Side-chain replacements in an antibody Fv against a Streptomyces ester cyclase

The target was an ester cyclase from Streptomyces, possibly a single domain of the full protein. Its site spanned helices, strands and loops, and combined aliphatic and aromatic side chains with several charged ones.

Target sequence: MTAESDKALVRRFFEEVWNRNDLEAAREIVHEDYESPEGQTFAGLPGLDILAADLKLYESLYRDLKFTIDRMFVEDHAVWTVWQATGESKIHTFIDRQGEIRPQELSAQGASLTGVRDGKVASHRLLWPRSHP

Starting Fv: VH: QVQLVQSGAEVKKPGASVKVSCKAFGYTFIDYVIHWVRQAPGQGLEWVGWIDPYLGLTKYAQKFQGRVTMTRDTSISTAYMELSRLRSDDTAVYYCARRPILNAFGEFDVWGQGTMVTVSS VL: DIQMTQSPSSVSASVGDRVTIACRASQDIHIFLNWYQQRPGKAPQLLIYAANSLESGVPSRFSGSGSGTDFTLTINSLQPEDFATYYCQQSETSPRTFGGGTKLEIK

In silico complex, binder last:
Amino acid sequence: MTAESDKALVRRFFEEVWNRNDLEAAREIVHEDYESPEGQTFAGLPGLDILAADLKLYESLYRDLKFTIDRMFVEDHAVWTVWQATGESKIHTFIDRQGEIRPQELSAQGASLTGVRDGKVASHRLLWPRSHP
Amino acid sequence: QVQLVQSGAEVKKPGASVKVSCKAFGYTFIDYVIHWVRQAPGQGLEWVGWIDPYLGLTKYAQKFQGRVTMTRDTSISTAYMELSRLRSDDTAVYYCARRPILNAFGEFDVWGQGTMVTVSS
Amino acid sequence: DIQMTQSPSSVSASVGDRVTIACRASQDIHIFLNWYQQRPGKAPQLLIYAANSLESGVPSRFSGSGSGTDFTLTINSLQPEDFATYYCQQSETSPRTFGGGTKLEIK
Repeated sequence: MTAESDKALVRRFFEEVWNRNDLEAAREIVHEDYESPEGQTFAGLPGLDILAADLKLYESLYRDLKFTIDRMFVEDHAVWTVWQATGESKIHTFIDRQGEIRPQELSAQGASLTGVRDGKVASHRLLWPRSHP
Repeated sequence: QVQLVQSGAEVKKPGASVKVSCKAFGYTFIDYVIHWVRQAPGQGLEWVGWIDPYLGLTKYAQKFQGRVTMTRDTSISTAYMELSRLRSDDTAVYYCARRPILNAFGEFDVWGQGTMVTVSS
Repeated sequence: DIQMTQSPSSVSASVGDRVTIACRASQDIHIFLNWYQQRPGKAPQLLIYAANSLESGVPSRFSGSGSGTDFTLTINSLQPEDFATYYCQQSETSPRTFGGGTKLEIK
């Protein structure tokens, strides 16, 4: 029961919050003590403000960022997710065959570690490949 | 080749400020967060803070809050750390190190050579 | 803050020996533990990230293991260039914190 409910919660987190930018959904499923292990927690922001800052960072880097879940694994309320990410880079470009400057396409496989506490998403870390647009 | 090159050694009096530079070569500067780490003579490594060069966001260790300012100039791929109101226990080698902005393993894969800052009367 | 405790603080060993260095976190850091080598007068260099992944160019005689709170760096068949100070560092959260270091000296 708990493992399947953790997976469902994290699937909802990807689909509604990350893919759709639905902050009302975030208020329902994200823990008030949410933390971003990559660095925003130290700034002393409330948990939803940390998540919003992370989402804004990714919005500044990519247009139409979308995660598609491949597989999920759960151990002790830690949810490991393998995903594909697609989108369009806002900062990296290439020159096409016609000599036009075009945004680079994002197409990458990665993983996430998402912590669940009190039936809510309490932490989230995206693990990107070391080389991607 | 990927490298971080820091400014030269500094000798300062107590109460002064120091500004250390860290210039990036061989990679896209805004793809990596720059961390600052110091090492007092004969001692271990101590984290000072980081700067995200794309948005200019910063985070400082609490003991440096109010005395440290991290900035960057993306046009010359350079990060800066300024430490004010220097005291003798700020004497250390100051390193810059990079971390991928989107890679969350948190490893510092490239380090600058270090900048010795000596604070003495 | 997450405290990182390294042991031993120093070890004396001979070329060819097997050396084990321990690192303990004050709370669960999952796999977010990195190891660095620092030669005298030089900047630290990354050896291992994510507890057990070797950085490119690092000899296979280095290995890392552990998860949660207890981690180990092992050097098999010590070489002359391995005499240095070794630091662990957690990257689970800010502030990033380092172990106190382990100085590996030639016997």

All structures and all shifts in binding came from computation, and none was checked by experiment. Residues were numbered sequentially along each chain, not by an antibody scheme.

In the starting model, heavy Leu102 of CDR-H3 sat among target Tyr58, Leu61, Tyr62, Trp128 and His132. CDR-L1 lay against the target's strands, while heavy Glu107, heavy Asp109 and light Glu55 formed salt bridges with target Arg130. Each variant made one replacement in the parent, meaning the best design up to that point, and was compared with it.

Light Phe32→Tyr, in CDR-L1, was predicted to impair binding severely. The phenylalanine had rested against target Leu113, Arg125 and Leu127, whereas the variant could not be placed reliably on the target. The added hydroxyl may have been hard to accommodate in a close-fitting, largely nonpolar contact.

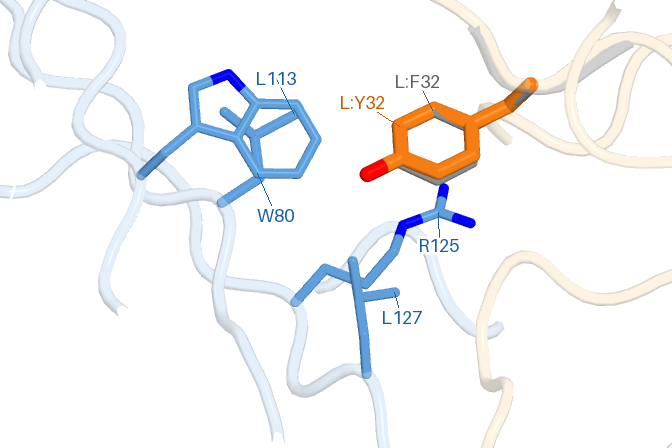
Light Phe32→Tyr is overlaid on the parent's pose, with the old side chain gray, the new one orange, and target Trp80, Leu113, Arg125 and Leu127 blue. Dashes in these pictures mark polar contacts in a single prediction; only those that persist from model to model count as bonds in the text.

Heavy Asn103→Lys, in CDR-H3, was predicted to diminish binding greatly. The asparagine had only grazed target Trp128, and the lysine variant gave no dependable complex. So light a contact did not explain the loss, although a longer, positive side chain may have been unwelcome near target Arg130.

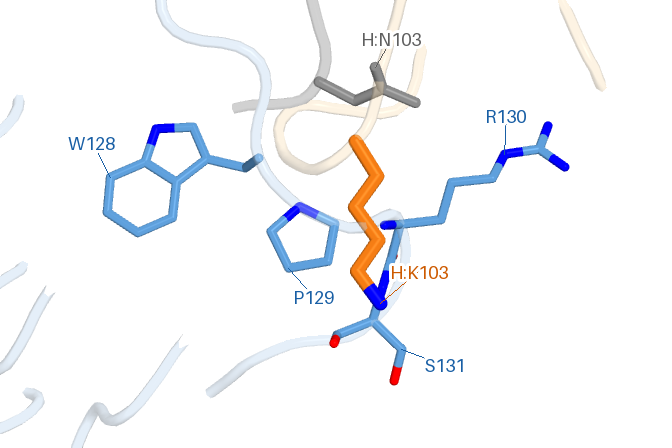
Heavy Asn103→Lys is overlaid on the parent's pose beside target Trp128, Pro129, Arg130 and Ser131.

Heavy Ala104→Gly, in CDR-H3, was predicted to improve binding. Alanine had brushed target Arg125 and Leu127. Glycine made a backbone hydrogen bond to that arginine, and the backbone of heavy Leu102 gained one to target Trp128. Glycine permits backbone angles that other residues resist, so it probably let the loop settle closer. This variant became the parent.

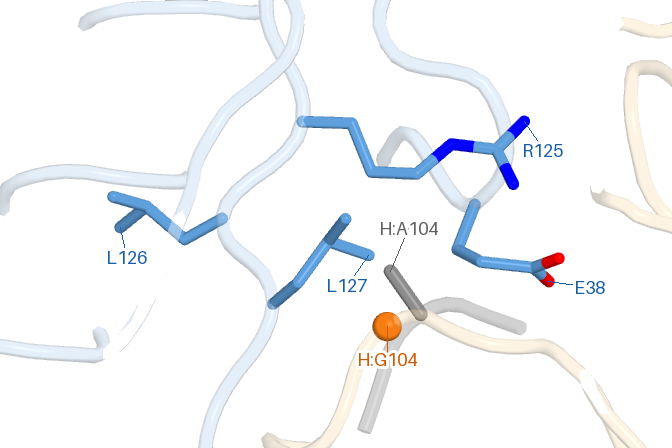
Heavy Ala104→Gly is shown with target Glu38, Arg125, Leu126 and Leu127.

In CDR-L3, light Arg96→Met was predicted to impair binding sharply. The arginine had formed a salt bridge with target Glu38, and no trustworthy pose emerged with methionine. Methionine is also long and flexible but has no charge, which suggested that the ion pair mattered.

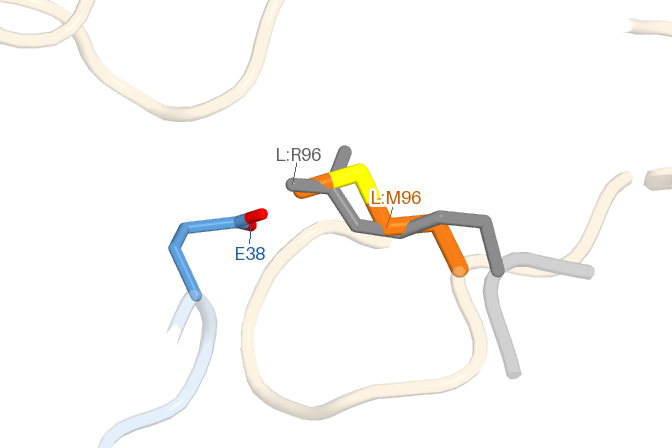
Light Arg96→Met is overlaid on the parent's pose beside target Glu38.

Heavy Ile101→Leu, in CDR-H3, was predicted to boost binding. A faint contact with target Leu57 gave way to a faint one with target Leu61, which hardly accounted for the gain. Moving the side-chain branch away from the backbone may have eased the loop's conformation. The replacement joined heavy Gly104 in the parent.

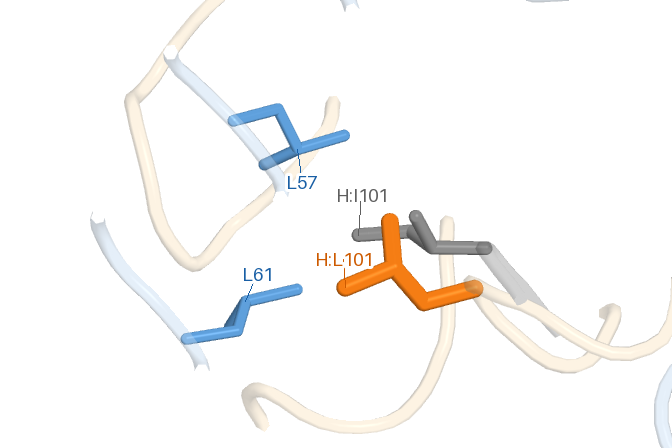
Heavy Ile101→Leu is shown with target Leu57 and Leu61.

One residue along, heavy Leu102→Phe was predicted to diminish binding. The ring retained contact with target Tyr58, Leu61 and Trp128, and the backbone hydrogen bond to Trp128 survived. It reached target Leu57 but gave up Tyr62 and His132. A flat ring apparently matched this pocket less well than branched leucine, although both are hydrophobic.

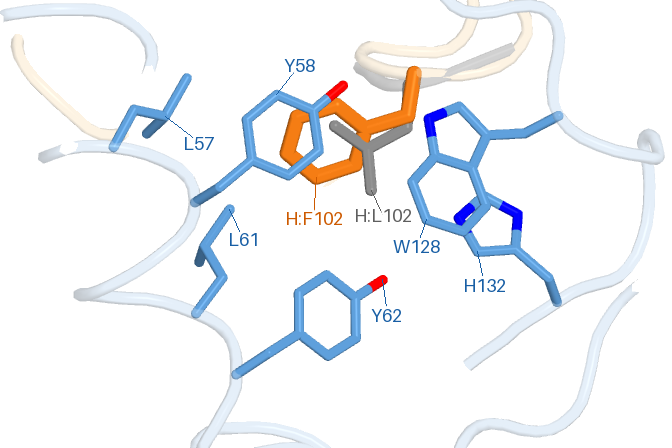
Heavy Leu102→Phe is shown among target Leu57, Tyr58, Leu61, Tyr62, Trp128 and His132.

Light Phe32→Ser was predicted to impair binding heavily. In the current parent the ring lay against target Arg125 and Leu127, while the serine variant had no reliable bound arrangement. A small polar side chain presumably could not cover the leucine or the arginine's aliphatic stem.

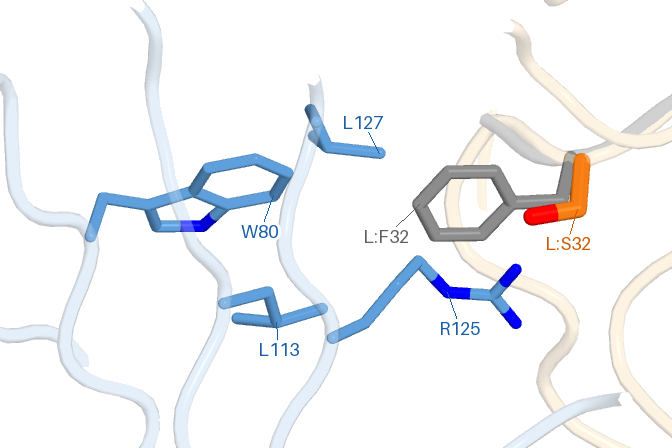
Light Phe32→Ser is overlaid on the parent's pose near target Trp80, Leu113, Arg125 and Leu127.

Light Phe32→Val was predicted to diminish binding steeply. With valine in place of the ring that had met target Arg125 and Leu127, the pose was uncertain. Nonpolar character alone seemed insufficient, perhaps because valine lacks the reach and broad face of phenylalanine.

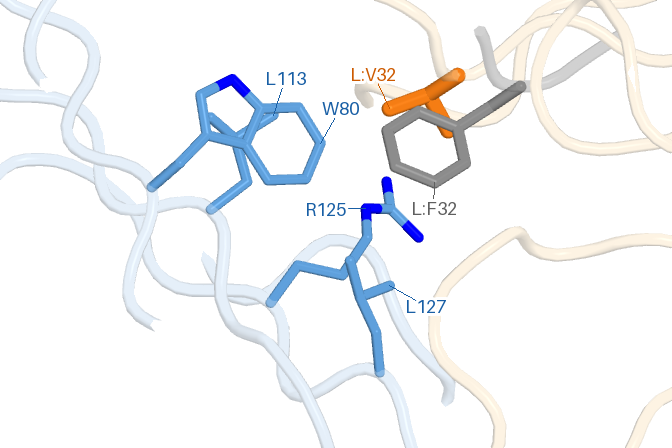
Light Phe32→Val is shown with target Trp80, Leu113, Arg125 and Leu127.

With heavy Asp31→Trp, in CDR-H1, predicted binding stayed about level. A hydrogen bond to target His92 was exchanged for packing against target Leu61 and Ile91. Elsewhere, heavy Trp50 gained contact with target Glu38 and heavy Leu102 with target Leu57, but heavy Tyr54 lost its packing against target Ser60 and Leu61. The gains and losses plausibly cancelled, and the parent kept aspartate.

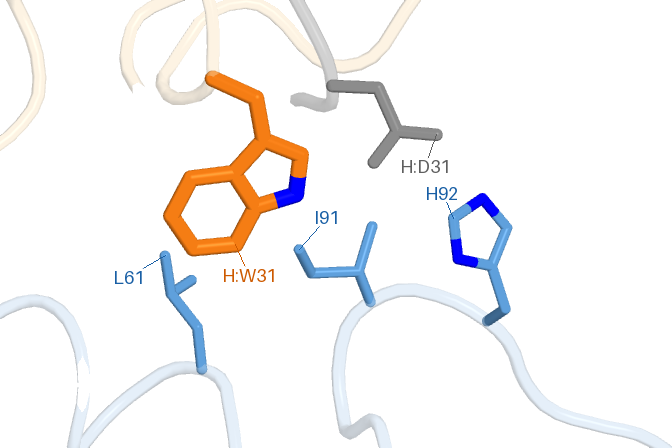
Heavy Asp31→Trp is shown with target Leu61, Ile91 and His92.

Heavy Leu102→Gly was predicted to impair binding. The leucine's packing in the aromatic pocket vanished, as did the backbone hydrogen bonds from heavy residues 102 and 103 to target Trp128. Heavy Tyr54 also lost its packing against target Leu57, and heavy Arg99 against target Glu38. New backbone hydrogen bonds, from heavy Gly102 to target Tyr58 and from heavy Gly104 to target Leu126, apparently could not make up for an emptied pocket.

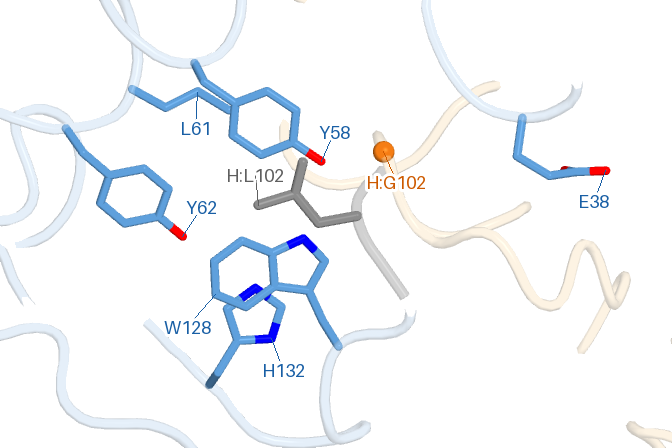
Heavy Leu102→Gly is shown with target Glu38, Tyr58, Leu61, Tyr62, Trp128 and His132.

Heavy Tyr54→Trp, in CDR-H2, was predicted to leave binding essentially unchanged. Tyrosine had lain against target Leu57, Ser60 and Leu61 and hydrogen-bonded to the serine's backbone. Tryptophan also bonded to that serine and traded target Leu57 for Ile91, while heavy Arg99 lost its packing against target Glu38. Either ring seemed adequate here, and tyrosine stayed.

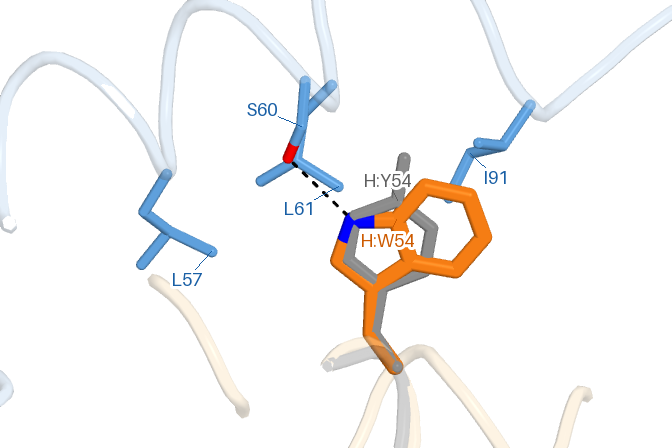
Heavy Tyr54→Trp is shown with target Leu57, Ser60, Leu61 and Ile91.

Heavy Leu102→Tyr was predicted to diminish binding drastically. Tyrosine still touched target Tyr58, Leu61, Trp128 and His132, but lost both the contact with target Tyr62 and the backbone hydrogen bond to Trp128. Since phenylalanine had kept that bond, the extra hydroxyl may have displaced the loop or been costly to bury.

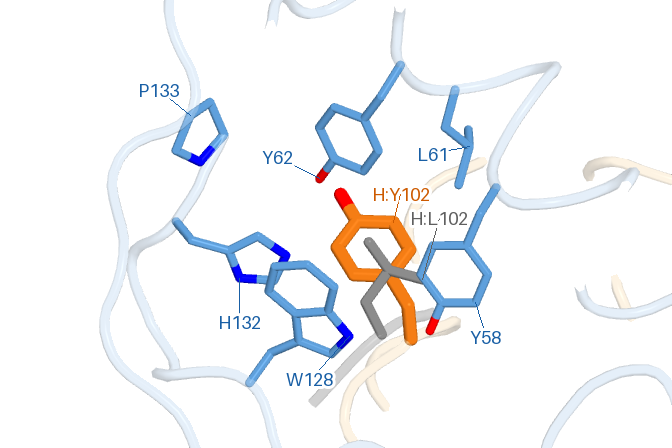
Heavy Leu102→Tyr is shown among target Tyr58, Leu61, Tyr62, Trp128, His132 and Pro133.

The framework replacement light Tyr49→Glu was predicted to impair binding greatly. Tyrosine had both leaned on and hydrogen-bonded to target Arg130, whereas glutamate yielded no convincing pose. An acid can pair with arginine, but this arginine already had acidic partners on both chains. Another probably added repulsion while removing a useful ring.

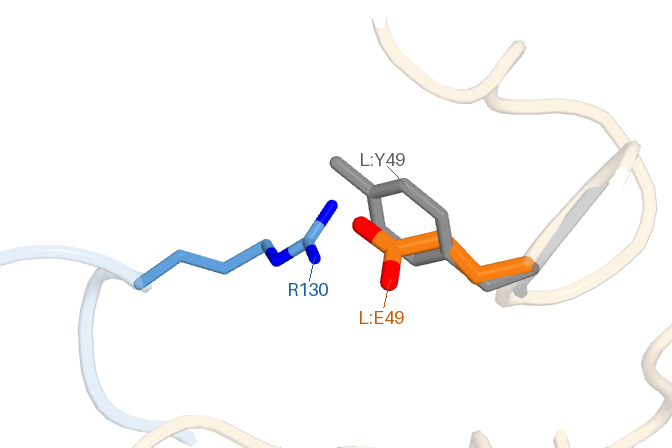
Light Tyr49→Glu is overlaid on the parent's pose beside target Arg130.

Light Thr93→Gln, in CDR-L3, made no appreciable difference to predicted binding. Threonine had skimmed target Arg125 and glutamine skimmed target Glu38, against which heavy Arg99 no longer packed. The position appeared peripheral, and the replacement was not carried forward.

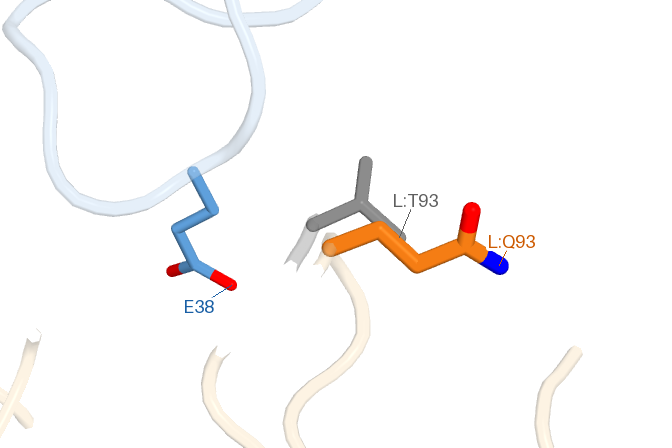
Light Thr93→Gln is shown with target Glu38.

Light Phe32→Trp was predicted to diminish binding severely. Phenylalanine had fitted against target Arg125 and Leu127, but the larger indole gave no well-defined complex. Taken with tyrosine, serine and valine, this suggested a space closely matched to phenylalanine in size, shape and polarity.

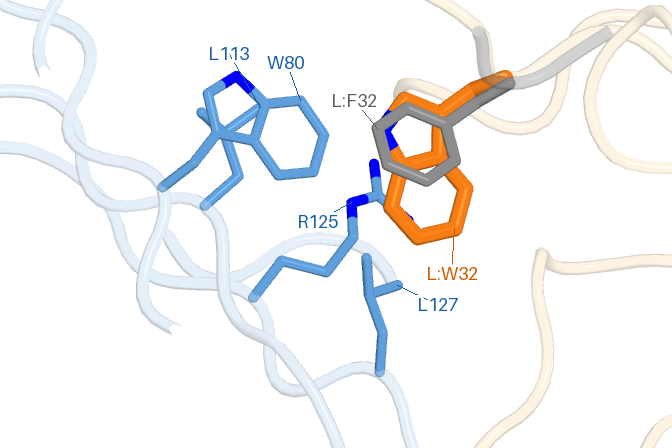
Light Phe32→Trp is overlaid on the parent's pose near target Trp80, Leu113, Arg125 and Leu127.

Heavy Asp52→Arg, in CDR-H2, was predicted to boost binding. Aspartate had made no consistent contact with the target, whereas arginine just reached target Glu38 and Leu57. These contacts were too tenuous to explain the gain alone, but reversing the charge near the glutamate may have improved the electrostatics. The replacement was kept.

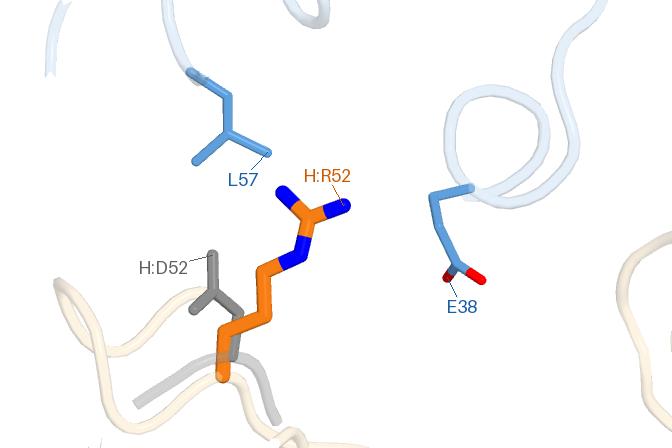
Heavy Asp52→Arg is shown with target Glu38 and Leu57.

The best design overall carried heavy Asp52→Arg, Ile101→Leu and Ala104→Gly, with the light chain unchanged. Together these were predicted to improve binding greatly over the start, and the interface was modelled with confidence.

Final Fv: VH: QVQLVQSGAEVKKPGASVKVSCKAFGYTFIDYVIHWVRQAPGQGLEWVGWIRPYLGLTKYAQKFQGRVTMTRDTSISTAYMELSRLRSDDTAVYYCARRPLLNGFGEFDVWGQGTMVTVSS VL: DIQMTQSPSSVSASVGDRVTIACRASQDIHIFLNWYQQRPGKAPQLLIYAANSLESGVPSRFSGSGSGTDFTLTINSLQPEDFATYYCQQSETSPRTFGGGTKLEIK

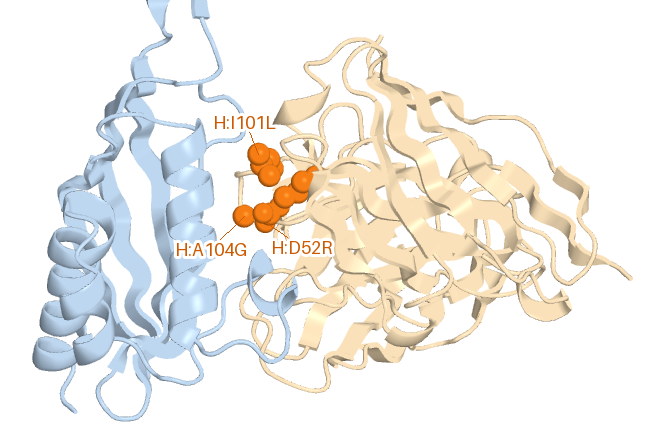
The whole final complex is shown with the target pale blue, the binder pale orange and the side chains that differ from the start as orange spheres.

For this target, the predictions favored two closely fitted hydrophobic anchors: leucine at heavy 102 in the aromatic pocket, and phenylalanine at light 32 against the strands. Larger and smaller side chains fared worse at both. Around the CDR-H3 anchor they favored leucine at heavy 101, asparagine at heavy 103 and glycine at heavy 104, with the latter two making backbone hydrogen bonds to target Trp128 and Arg125, respectively.

They also favored complementary charge. Arginines at light 96, heavy 99 and, more loosely, heavy 52 faced target Glu38. Light Glu92 paired with target Arg125, and the existing acids and light Tyr49 surrounded target Arg130. Tryptophan at heavy 31 or 54 and glutamine at light 93 were tolerated without benefit. The changes to avoid, on these predictions, were resizing either anchor, removing the charge at light 96, placing lysine at heavy 103, and trading the ring at light 49 for another acid.